# An antibody Fv against a DUF4250 domain, swap by swap

The starting design was an antibody Fv modelled against a DUF4250 domain-containing protein from Mycoplasmatota, with both of its chains gathered around one short target loop.

Target sequence: MSTLLKMDPHIVLSLVNTKLRDRGKSLDGVCEELGVDKHLIDAFLGEIGYHYDPLLNRYAASPSPSR

Starting design: VH: QVQLQESGPGLVKPSETLSLTCSVSGGSISGYSWTWIRQPPGKGLEWVGYIHGDGQTNYNPSLKSRITISVAPSKNHFSLELTSMTAADTAVYYCARATFPGNSGIDYWGQGTLVTVSS VL: DIVMTQSPVSLPVTPGEPASISCNSSQSPLLSDDSIRRDWYLQKPGQSPKLMIYLISKRAFGVPDRFSGSGSGTDFTLKISRVEAEDVGVYYCMQVVPGSLTFGPGTRVDIK

Backbone model:
Amino acid sequence: MSTLLKMDPHIVLSLVNTKLRDRGKSLDGVCEELGVDKHLIDAFLGEIGYHYDPLLNRYAASPSPSR
Amino acid sequence: QVQLQESGPGLVKPSETLSLTCSVSGGSISGYSWTWIRQPPGKGLEWVGYIHGDGQTNYNPSLKSRITISVAPSKNHFSLELTSMTAADTAVYYCARATFPGNSGIDYWGQGTLVTVSS
Amino acid sequence: DIVMTQSPVSLPVTPGEPASISCNSSQSPLLSDDSIRRDWYLQKPGQSPKLMIYLISKRAFGVPDRFSGSGSGTDFTLKISRVEAEDVGVYYCMQVVPGSLTFGPGTRVDIK
Repeated sequence: MSTLLKMDPHIVLSLVNTKLRDRGKSLDGVCEELGVDKHLIDAFLGEIGYHYDPLLNRYAASPSPSR
Repeated sequence: QVQLQESGPGLVKPSETLSLTCSVSGGSISGYSWTWIRQPPGKGLEWVGYIHGDGQTNYNPSLKSRITISVAPSKNHFSLELTSMTAADTAVYYCARATFPGNSGIDYWGQGTLVTVSS
Repeated sequence: DIVMTQSPVSLPVTPGEPASISCNSSQSPLLSDDSIRRDWYLQKPGQSPKLMIYLISKRAFGVPDRFSGSGSGTDFTLKISRVEAEDVGVYYCMQVVPGSLTFGPGTRVDIK
């Protein structure tokens, strides 16, 4: 497991959203750069109420997704 | 039950600004995302823009320079302004809830309001 | 810009028979499948659109099980196993990729 997912989730949120703002960055590309599984980072940020919004290309505060 | 209702003028003169409001009832505007979609008479659906309850937006690139979408959480409303209207902007305008972080697509739609641009 | 196409443009159907509607997207194949959403909407005459299928194959609440969705790559399909009179209207596919939400041009389904 990446040491990233042992950090404060709000710090990770800020880091991931900053990298997504970079021109040309996709969520898959950011996850590859950080060496983290996308599904694990989704669960990690989901614990603080943040979920990926594809139209904004960032993690945004939202209710948990339904299965 | 979440319900959405569009309100605003049905007739707009060329070059003027369209201003529409969507009233949301049966649920909070915060924590969800909201969209405007339009449909010219007899034609297909076109996405206008999108706003998250925190105020962040994304707009259809073909309209982007003319769009402002905003939220008024205290009134449980969100709104659309579209500047420099032309006959090509005549359409039924729908407001709708988009649940992309929540996984269901565009699940609640207003009844739509026809906006006609007439010289 | 992403171009969506639908086939057929018009689909006359006989009640009780199956129907199939296809959608194709011009998107780059480099996009992740997890970042892409694909839905189907029905607009009955005089009504607002209604969500039928989301995430390619999941039926929205209250949608009968005669409706199903499938897809792979840049193509996705809506099927109705036995068409009923209440199924008439225009069916729109829709796709979300990062930064873009695009509807297909629509397929009109009418009873023959």

Nothing here was measured experimentally; the structures and binding effects are all computational predictions. Binder residues carry H: or L: for the heavy or light chain, target residues have no prefix, and numbering runs sequentially along each chain.

The target's L55 lay among H:W47, H:Y50, H:N58, H:F100, L:V96 and L:L101, while neighbouring P54 met H:F100, L:R37 and L:V96. H:Y50 also hydrogen-bonded to D53. On one flank, the heavy-chain loops reached H51, R58 and the stretch from A60 to P63. On the other, L:S32 hydrogen-bonded to D28 and K38, and L:D34 formed a salt bridge with K38.

Each variant was built on, and compared with, the best design so far, called the reference.

## H:N103→D

The H:N103→D variant was level with the starting design in predicted binding, and the swap was not kept. In CDR-H3, the asparagine had grazed P65 and S66, and the aspartate rested against P65. This edge of the site seemed to tolerate a negative charge without rewarding it.

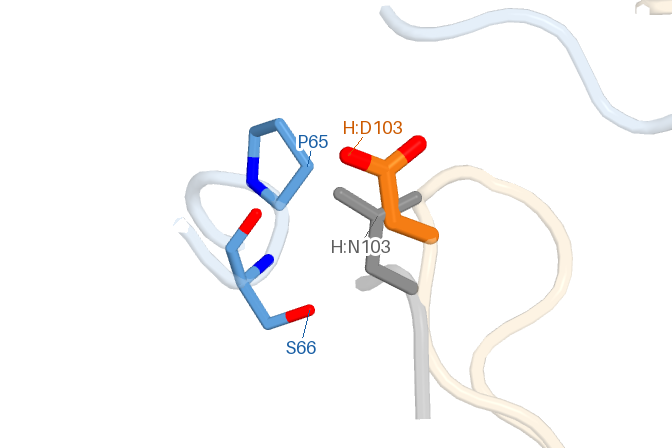
H:N103→D near P65 and S66, with the old side chain gray, the new one orange and target residues blue. In every panel, a dashed line is a polar contact in that particular model; the text goes by what most predictions agree on, which may be fewer bonds.

## H:G102→S

With H:G102→S, predicted binding got better, and this became the reference. The CDR-H3 glycine had made no lasting contact. Serine lay against P63, hydrogen-bonded to its backbone and added a main-chain hydrogen bond with S66. A small polar residue probably helped fasten the loop to the target's tail.

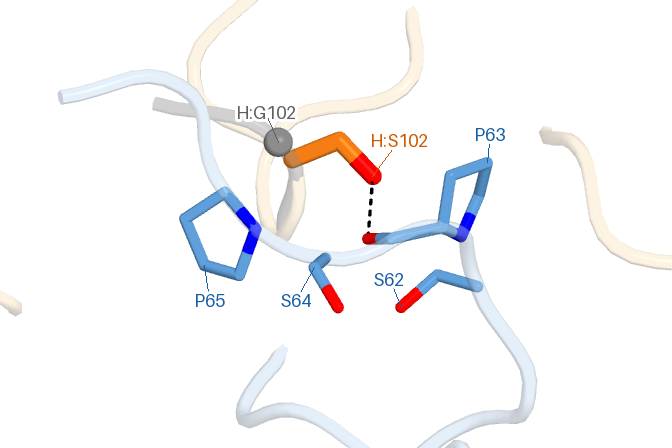
H:G102→S beside S62, P63, S64 and P65.

## H:T57→P + H:F100→W + H:P101→L

For H:T57→P + H:F100→W + H:P101→L, computed binding moved downward, and the reference stood. H:T57 had brushed L56, H:F100 had covered P54 and L55, and H:P101 had met H51, D53 and S62. The variant could not be placed reliably. Crowding in CDR-H3 or proline strain in CDR-H2 is plausible, but no single swap can be blamed.

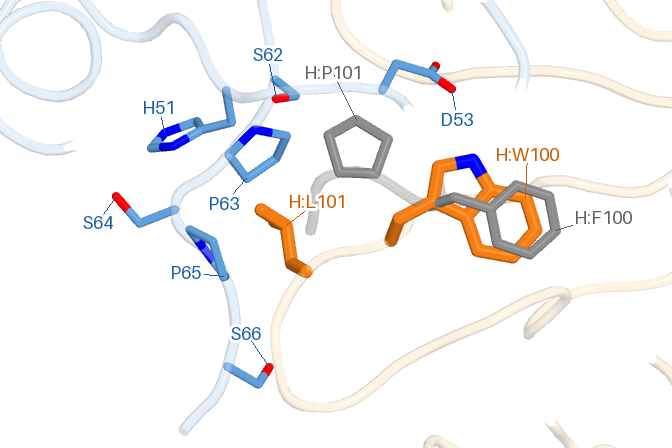
H:P101→L and H:F100→W laid onto the earlier pose, near H51, D53 and S62 to S66.

## L:P98→G

The change L:P98→G left the modelled hold far looser and was dropped. This CDR-L3 proline had only skimmed Y52 and P54, yet no dependable pose emerged without it. Such light contacts hardly explain the loss; the ring may have maintained a loop shape that flexible glycine could not.

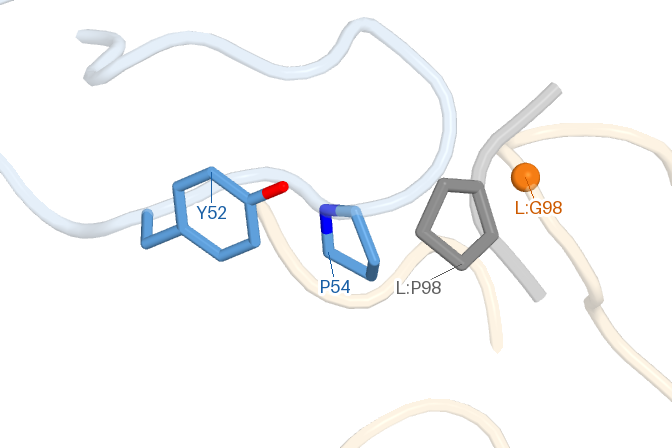
L:P98→G laid onto the earlier pose, with Y52 and P54.

## L:L101→Y

Once L:L101→Y was made, the predicted interaction was severely undermined, so leucine stayed. It had pressed against the target's L55 from CDR-L3, whereas the tyrosine variant had no convincing placement. An aromatic ring was probably too large for this enclosed spot.

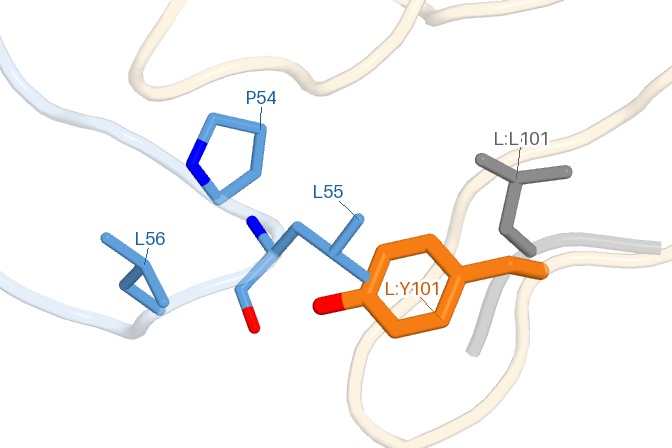
L:L101→Y laid onto the earlier pose, with P54, L55 and L56.

## H:F100→M + H:S102→R + L:S35→A

For H:F100→M + H:S102→R + L:S35→A, the prediction was rough parity with the reference, which was retained. Methionine preserved the packing on P54 and L55. Arginine traded serine's bonds to the tail for a hydrogen bond to H51 and contact with H51, S62 and P65. L:A35, like the serine before it, only grazed Y52 and P54. A flexible hydrophobic side chain could apparently stand in for phenylalanine, though offsetting effects cannot be excluded.

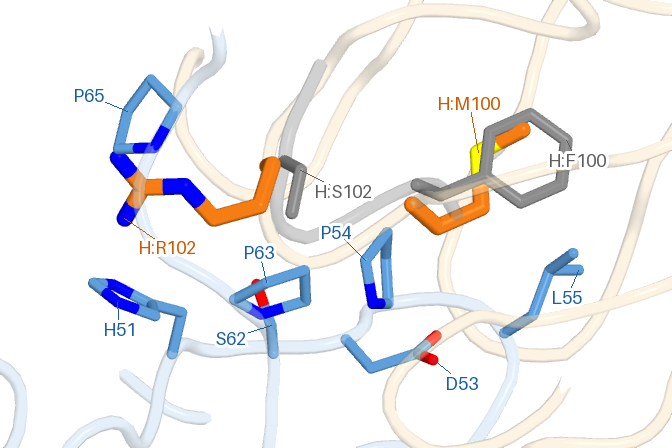
H:S102→R and H:F100→M among H51, D53, P54, L55, S62, P63 and P65.

## H:P101→V + L:P98→Y + L:L101→I

With H:P101→V + L:P98→Y + L:L101→I, predicted binding got much worse, and none was kept. H:P101 had contacted H51, D53 and S62, L:P98 had skimmed Y52 and P54, and L:L101 had met L55. No trustworthy pose showed what replaced these contacts. Losing the light-chain proline is a suspect, given the glycine result, but either branched replacement could also have fitted poorly.

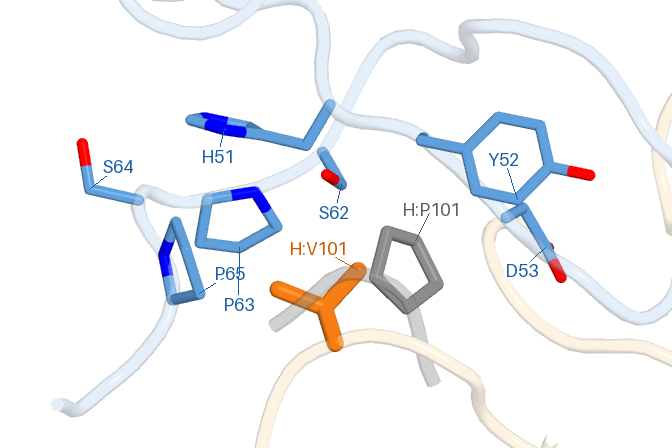
H:P101→V near H51 to D53 and S62 to P65.

## H:N58→S

H:N58→S sent computed binding upward and was carried forward. In the outgoing reference, this CDR-H2 asparagine had hydrogen-bonded to the backbone of L55. Serine only brushed L55 and L56, but L:G99 gained a main-chain hydrogen bond with L55. The shorter side chain may have let the target loop settle against CDR-L3.

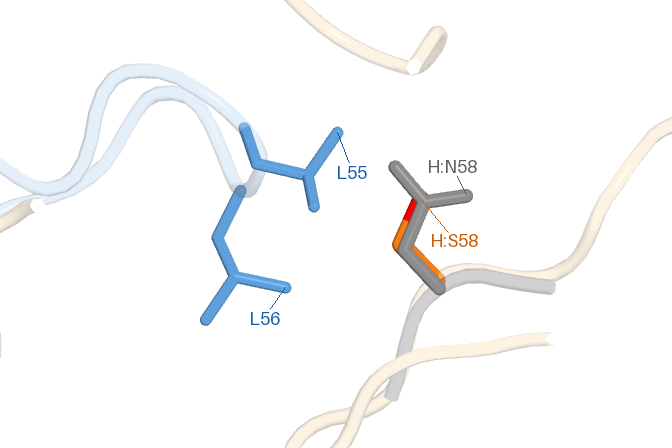
H:N58→S beside L55 and L56.

## H:Y50→S

The effect of H:Y50→S was a looser predicted hold, and tyrosine stayed. From CDR-H2, it had hydrogen-bonded to D53 and lain across D53, L55 and L56. Serine scarcely reached L55, and the bond from H:S102 to P63 also disappeared. It seemed too short to do either of tyrosine's jobs.

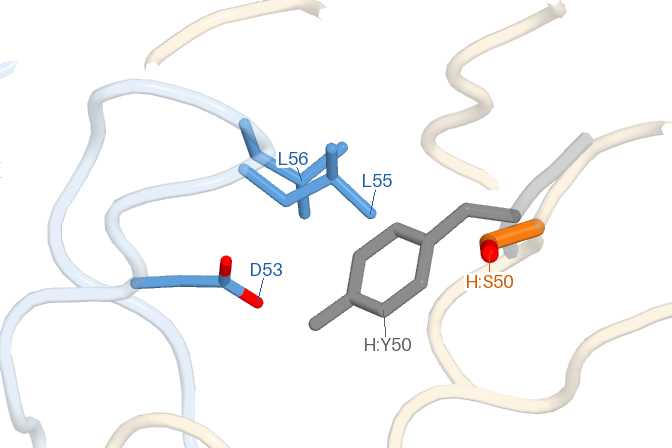
H:Y50→S with D53, L55 and L56.

## H:Q56→E + H:S102→R + L:S100→L

After H:Q56→E + H:S102→R + L:S100→L, the modelled interaction was weakened, and the set was discarded. Glutamate kept glutamine's contact with R58 and added L56, but showed no salt bridge. Arginine lay on H51 and S62, giving up serine's bond to P63. L:L100 remained as marginal to L55 as serine had been, while H:H52 gained contact with L56. The extra packing may not have repaid the lost hydrogen bond, although an earlier combination had tolerated the same arginine.

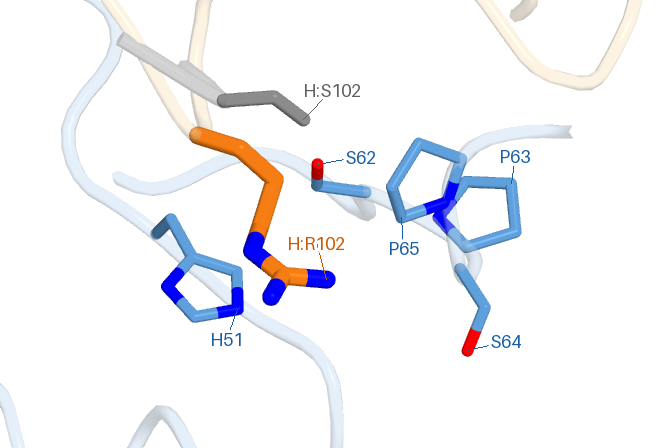
H:S102→R near H51 and S62 to P65.

## H:S58→P

The H:S58→P variant showed a large loss in predicted binding against the reference and was dropped. Proline pressed on L55 and L56, which serine had only brushed, and H:H52, H:S102 and L:S32 gained packing. However, H:Y50 lost its packing against D53, as did H:Q56 against R58. Proline probably distorted CDR-H2 at a cost greater than the added contacts could cover.

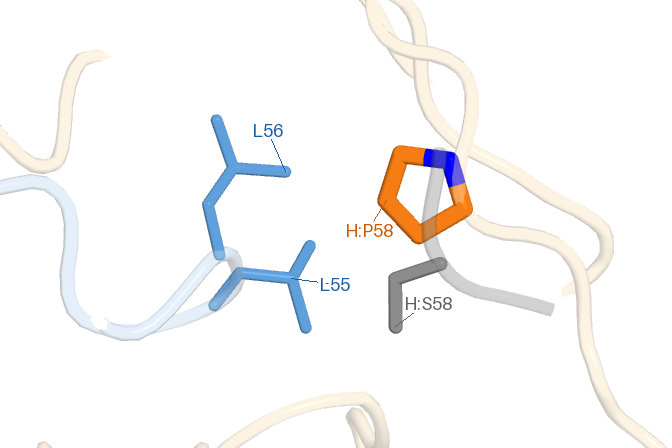
H:S58→P beside L55 and L56.

## H:F100→G

When it came to H:F100→G, computed binding got far worse, and phenylalanine stayed. Its ring had covered P54 and L55, whereas glycine made no persistent contact. The pose shifted, H:S102 lost its bond to P63, and L:D34 no longer packed against K38. Removing this hydrophobic cover apparently unsettled both flanks.

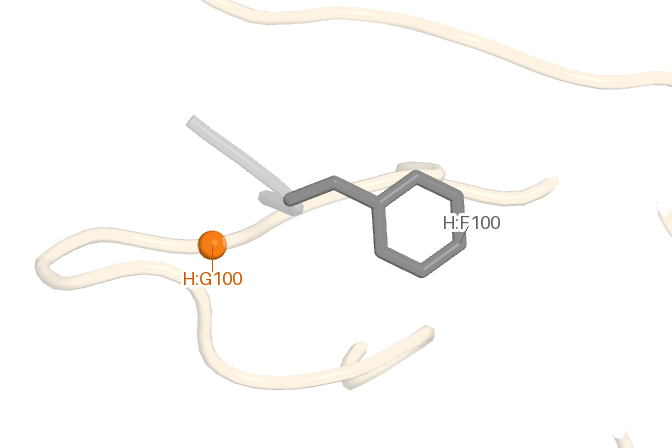
H:F100→G with the old binder laid onto the new pose and no target residue close enough to draw.

## H:Y32→K + H:F100→M + L:P98→S

For H:Y32→K + H:F100→M + L:P98→S, the predicted direction was steeply downward, leaving the reference unchanged. Lysine in CDR-H1 hardly reached P63, where tyrosine had rested. Methionine held L55 but not P54. L:P98 had by now been lying against N57, and its replacement only grazed P54.

The main-chain bond from L:G99 moved from L55 to P54, and the salt bridge from L:D34 to K38 vanished, although H:H52 gained L56 and H:S58 bonded to the L55 backbone. This suggests a rearranged light-chain grip, without identifying which swap caused it.

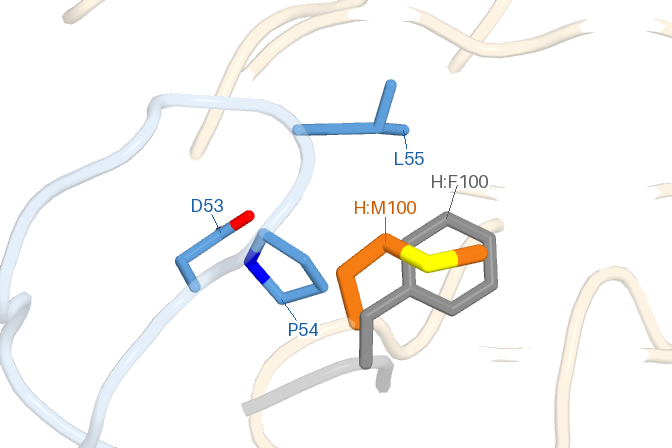
H:F100→M with D53, P54 and L55.

## H:Y50→D

Changing H:Y50→D made the modelled hold far looser, and the swap was rejected. Tyrosine had engaged D53, L55 and L56; the variant had no reliable pose. Aspartate removed the ring and would put a negative charge near D53, which may explain why it fared worse than serine.

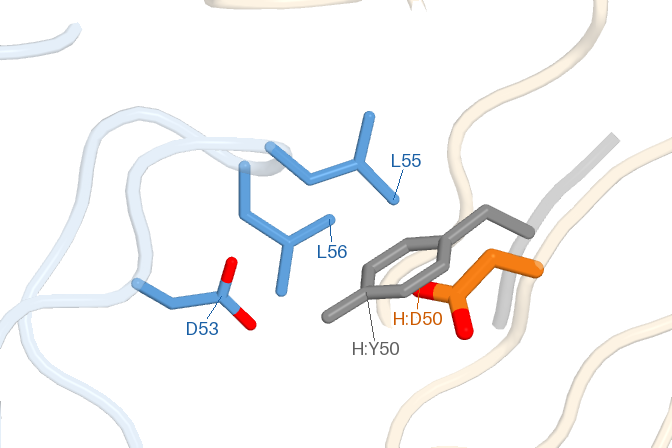
H:Y50→D with D53, L55 and L56.

## L:L101→E

With L:L101→E in place, the predicted interaction was badly undermined, and leucine again stayed. The variant could not be docked with any certainty. Replacing a nonpolar partner of L55 with a carboxylate would likely bury a charge where little could compensate for its lost water.

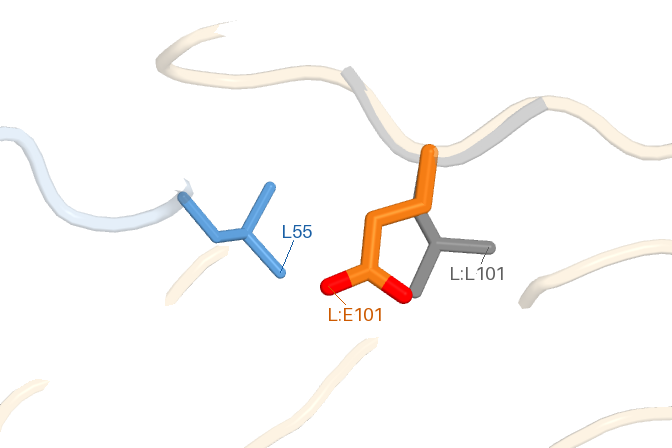
L:L101→E laid onto the earlier pose, beside L55.

## H:S58→D

For the H:S58→D variant, the computed result was a large loss relative to the reference, so serine remained. Aspartate touched L55 and L56 just as lightly, but H:S102 lost its bond to P63 and L:R37 its packing on P54. The local contacts do not explain this; a charge beside two leucines may simply have been costly.

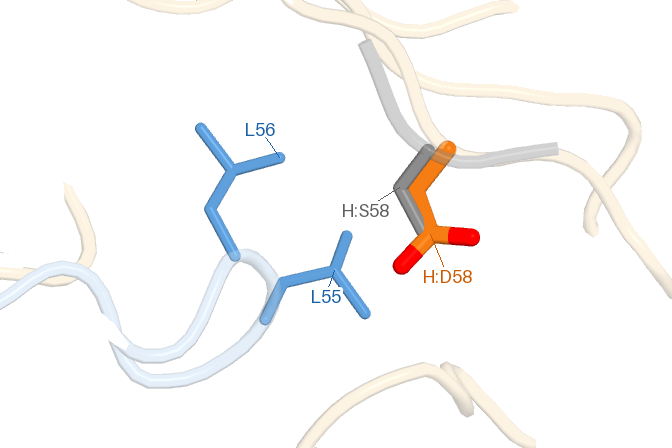
H:S58→D beside L55 and L56.

## H:G31→Y + H:P101→S + L:V97→A

With H:G31→Y + H:P101→S + L:V97→A, predicted binding got better, and all three entered the reference. Tyrosine in CDR-H1 rested on A61, where glycine had only skimmed A61 to P63. Serine kept proline's packing on H51 and D53, gave up Y52 and turned the S62 contact into a hydrogen bond. Alanine, like valine, scarcely met P54 and L55. The heavy-chain contacts offer plausible reasons, but no swap was tested alone.

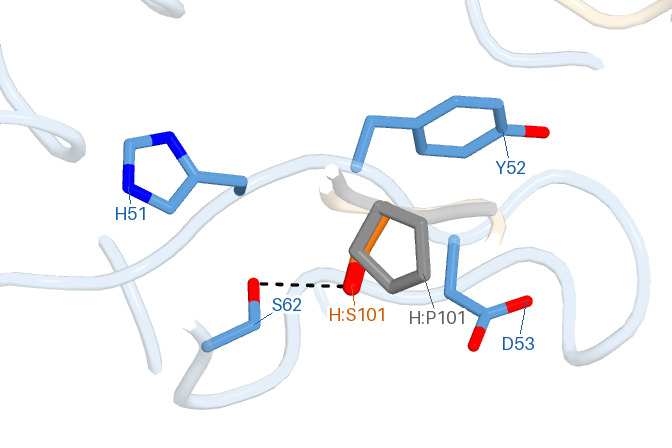
H:P101→S with H51, Y52, D53 and S62.

## H:Y50→H + L:L31→W + L:Y54→W

Computed binding fell sharply with H:Y50→H + L:L31→W + L:Y54→W, and the set was not kept. Histidine preserved the hydrogen bond to D53 and contact with L55 and L56, but not the packing on D53. L:W31 leaned on Y52, whereas leucine had grazed S26 and D28, and framework L:W54 stayed as marginal to R67 as tyrosine. L:D34 even ceased to sit near the like-charged D42. These modest changes do not account for so large a loss.

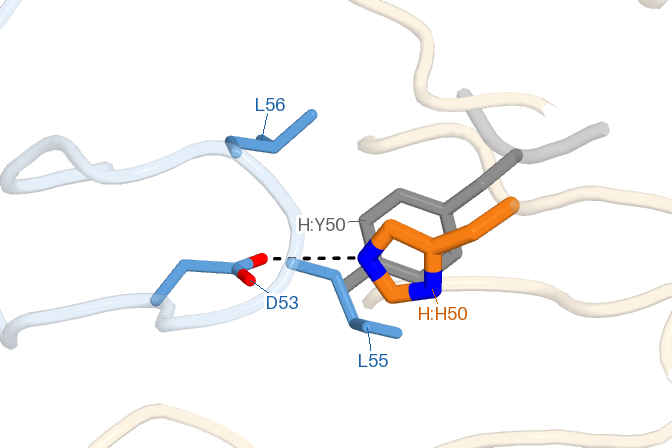
H:Y50→H with D53, L55 and L56.

## The resulting design and what the target wants

The best design carried H:G31→Y + H:N58→S + H:P101→S + H:G102→S + L:V97→A. It was predicted to bind far better than the start, with a confidently modelled interface.

Final design: VH: QVQLQESGPGLVKPSETLSLTCSVSGGSISYYSWTWIRQPPGKGLEWVGYIHGDGQTSYNPSLKSRITISVAPSKNHFSLELTSMTAADTAVYYCARATFSSNSGIDYWGQGTLVTVSS VL: DIVMTQSPVSLPVTPGEPASISCNSSQSPLLSDDSIRRDWYLQKPGQSPKLMIYLISKRAFGVPDRFSGSGSGTDFTLKISRVEAEDVGVYYCMQVAPGSLTFGPGTRVDIK

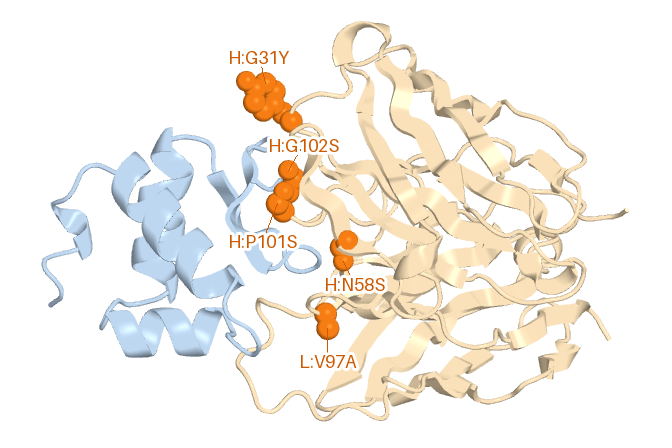
The whole final complex, with the target pale blue, the binder pale orange and side chains that differ from the start as orange spheres.

The predictions favor a snug, largely nonpolar enclosure for P54 and L55, built from H:W47, H:Y50, H:F100, L:V96 and L:L101. They prefer tyrosine at H:50, where it both packs and bonds to D53, a substantial hydrophobic side chain at H:100, and leucine at L:101. Proline at L:98 is favored too, probably for loop shape.

Around that core, they favor small, neutral, polar residues: serine at H:58 beside the target loop, and at H:102 to reach the P63 backbone. H:S101 and H:Y31 are supported only as part of a combination. The salt bridge from L:D34 to K38 persisted in the best design but was never tested directly.

The changes they disfavor are negative charge at H:50, H:58 or L:101, trimming H:Y50 or H:F100 to a small residue, aromatic bulk at L:101, proline at H:58, and removing the proline at L:98.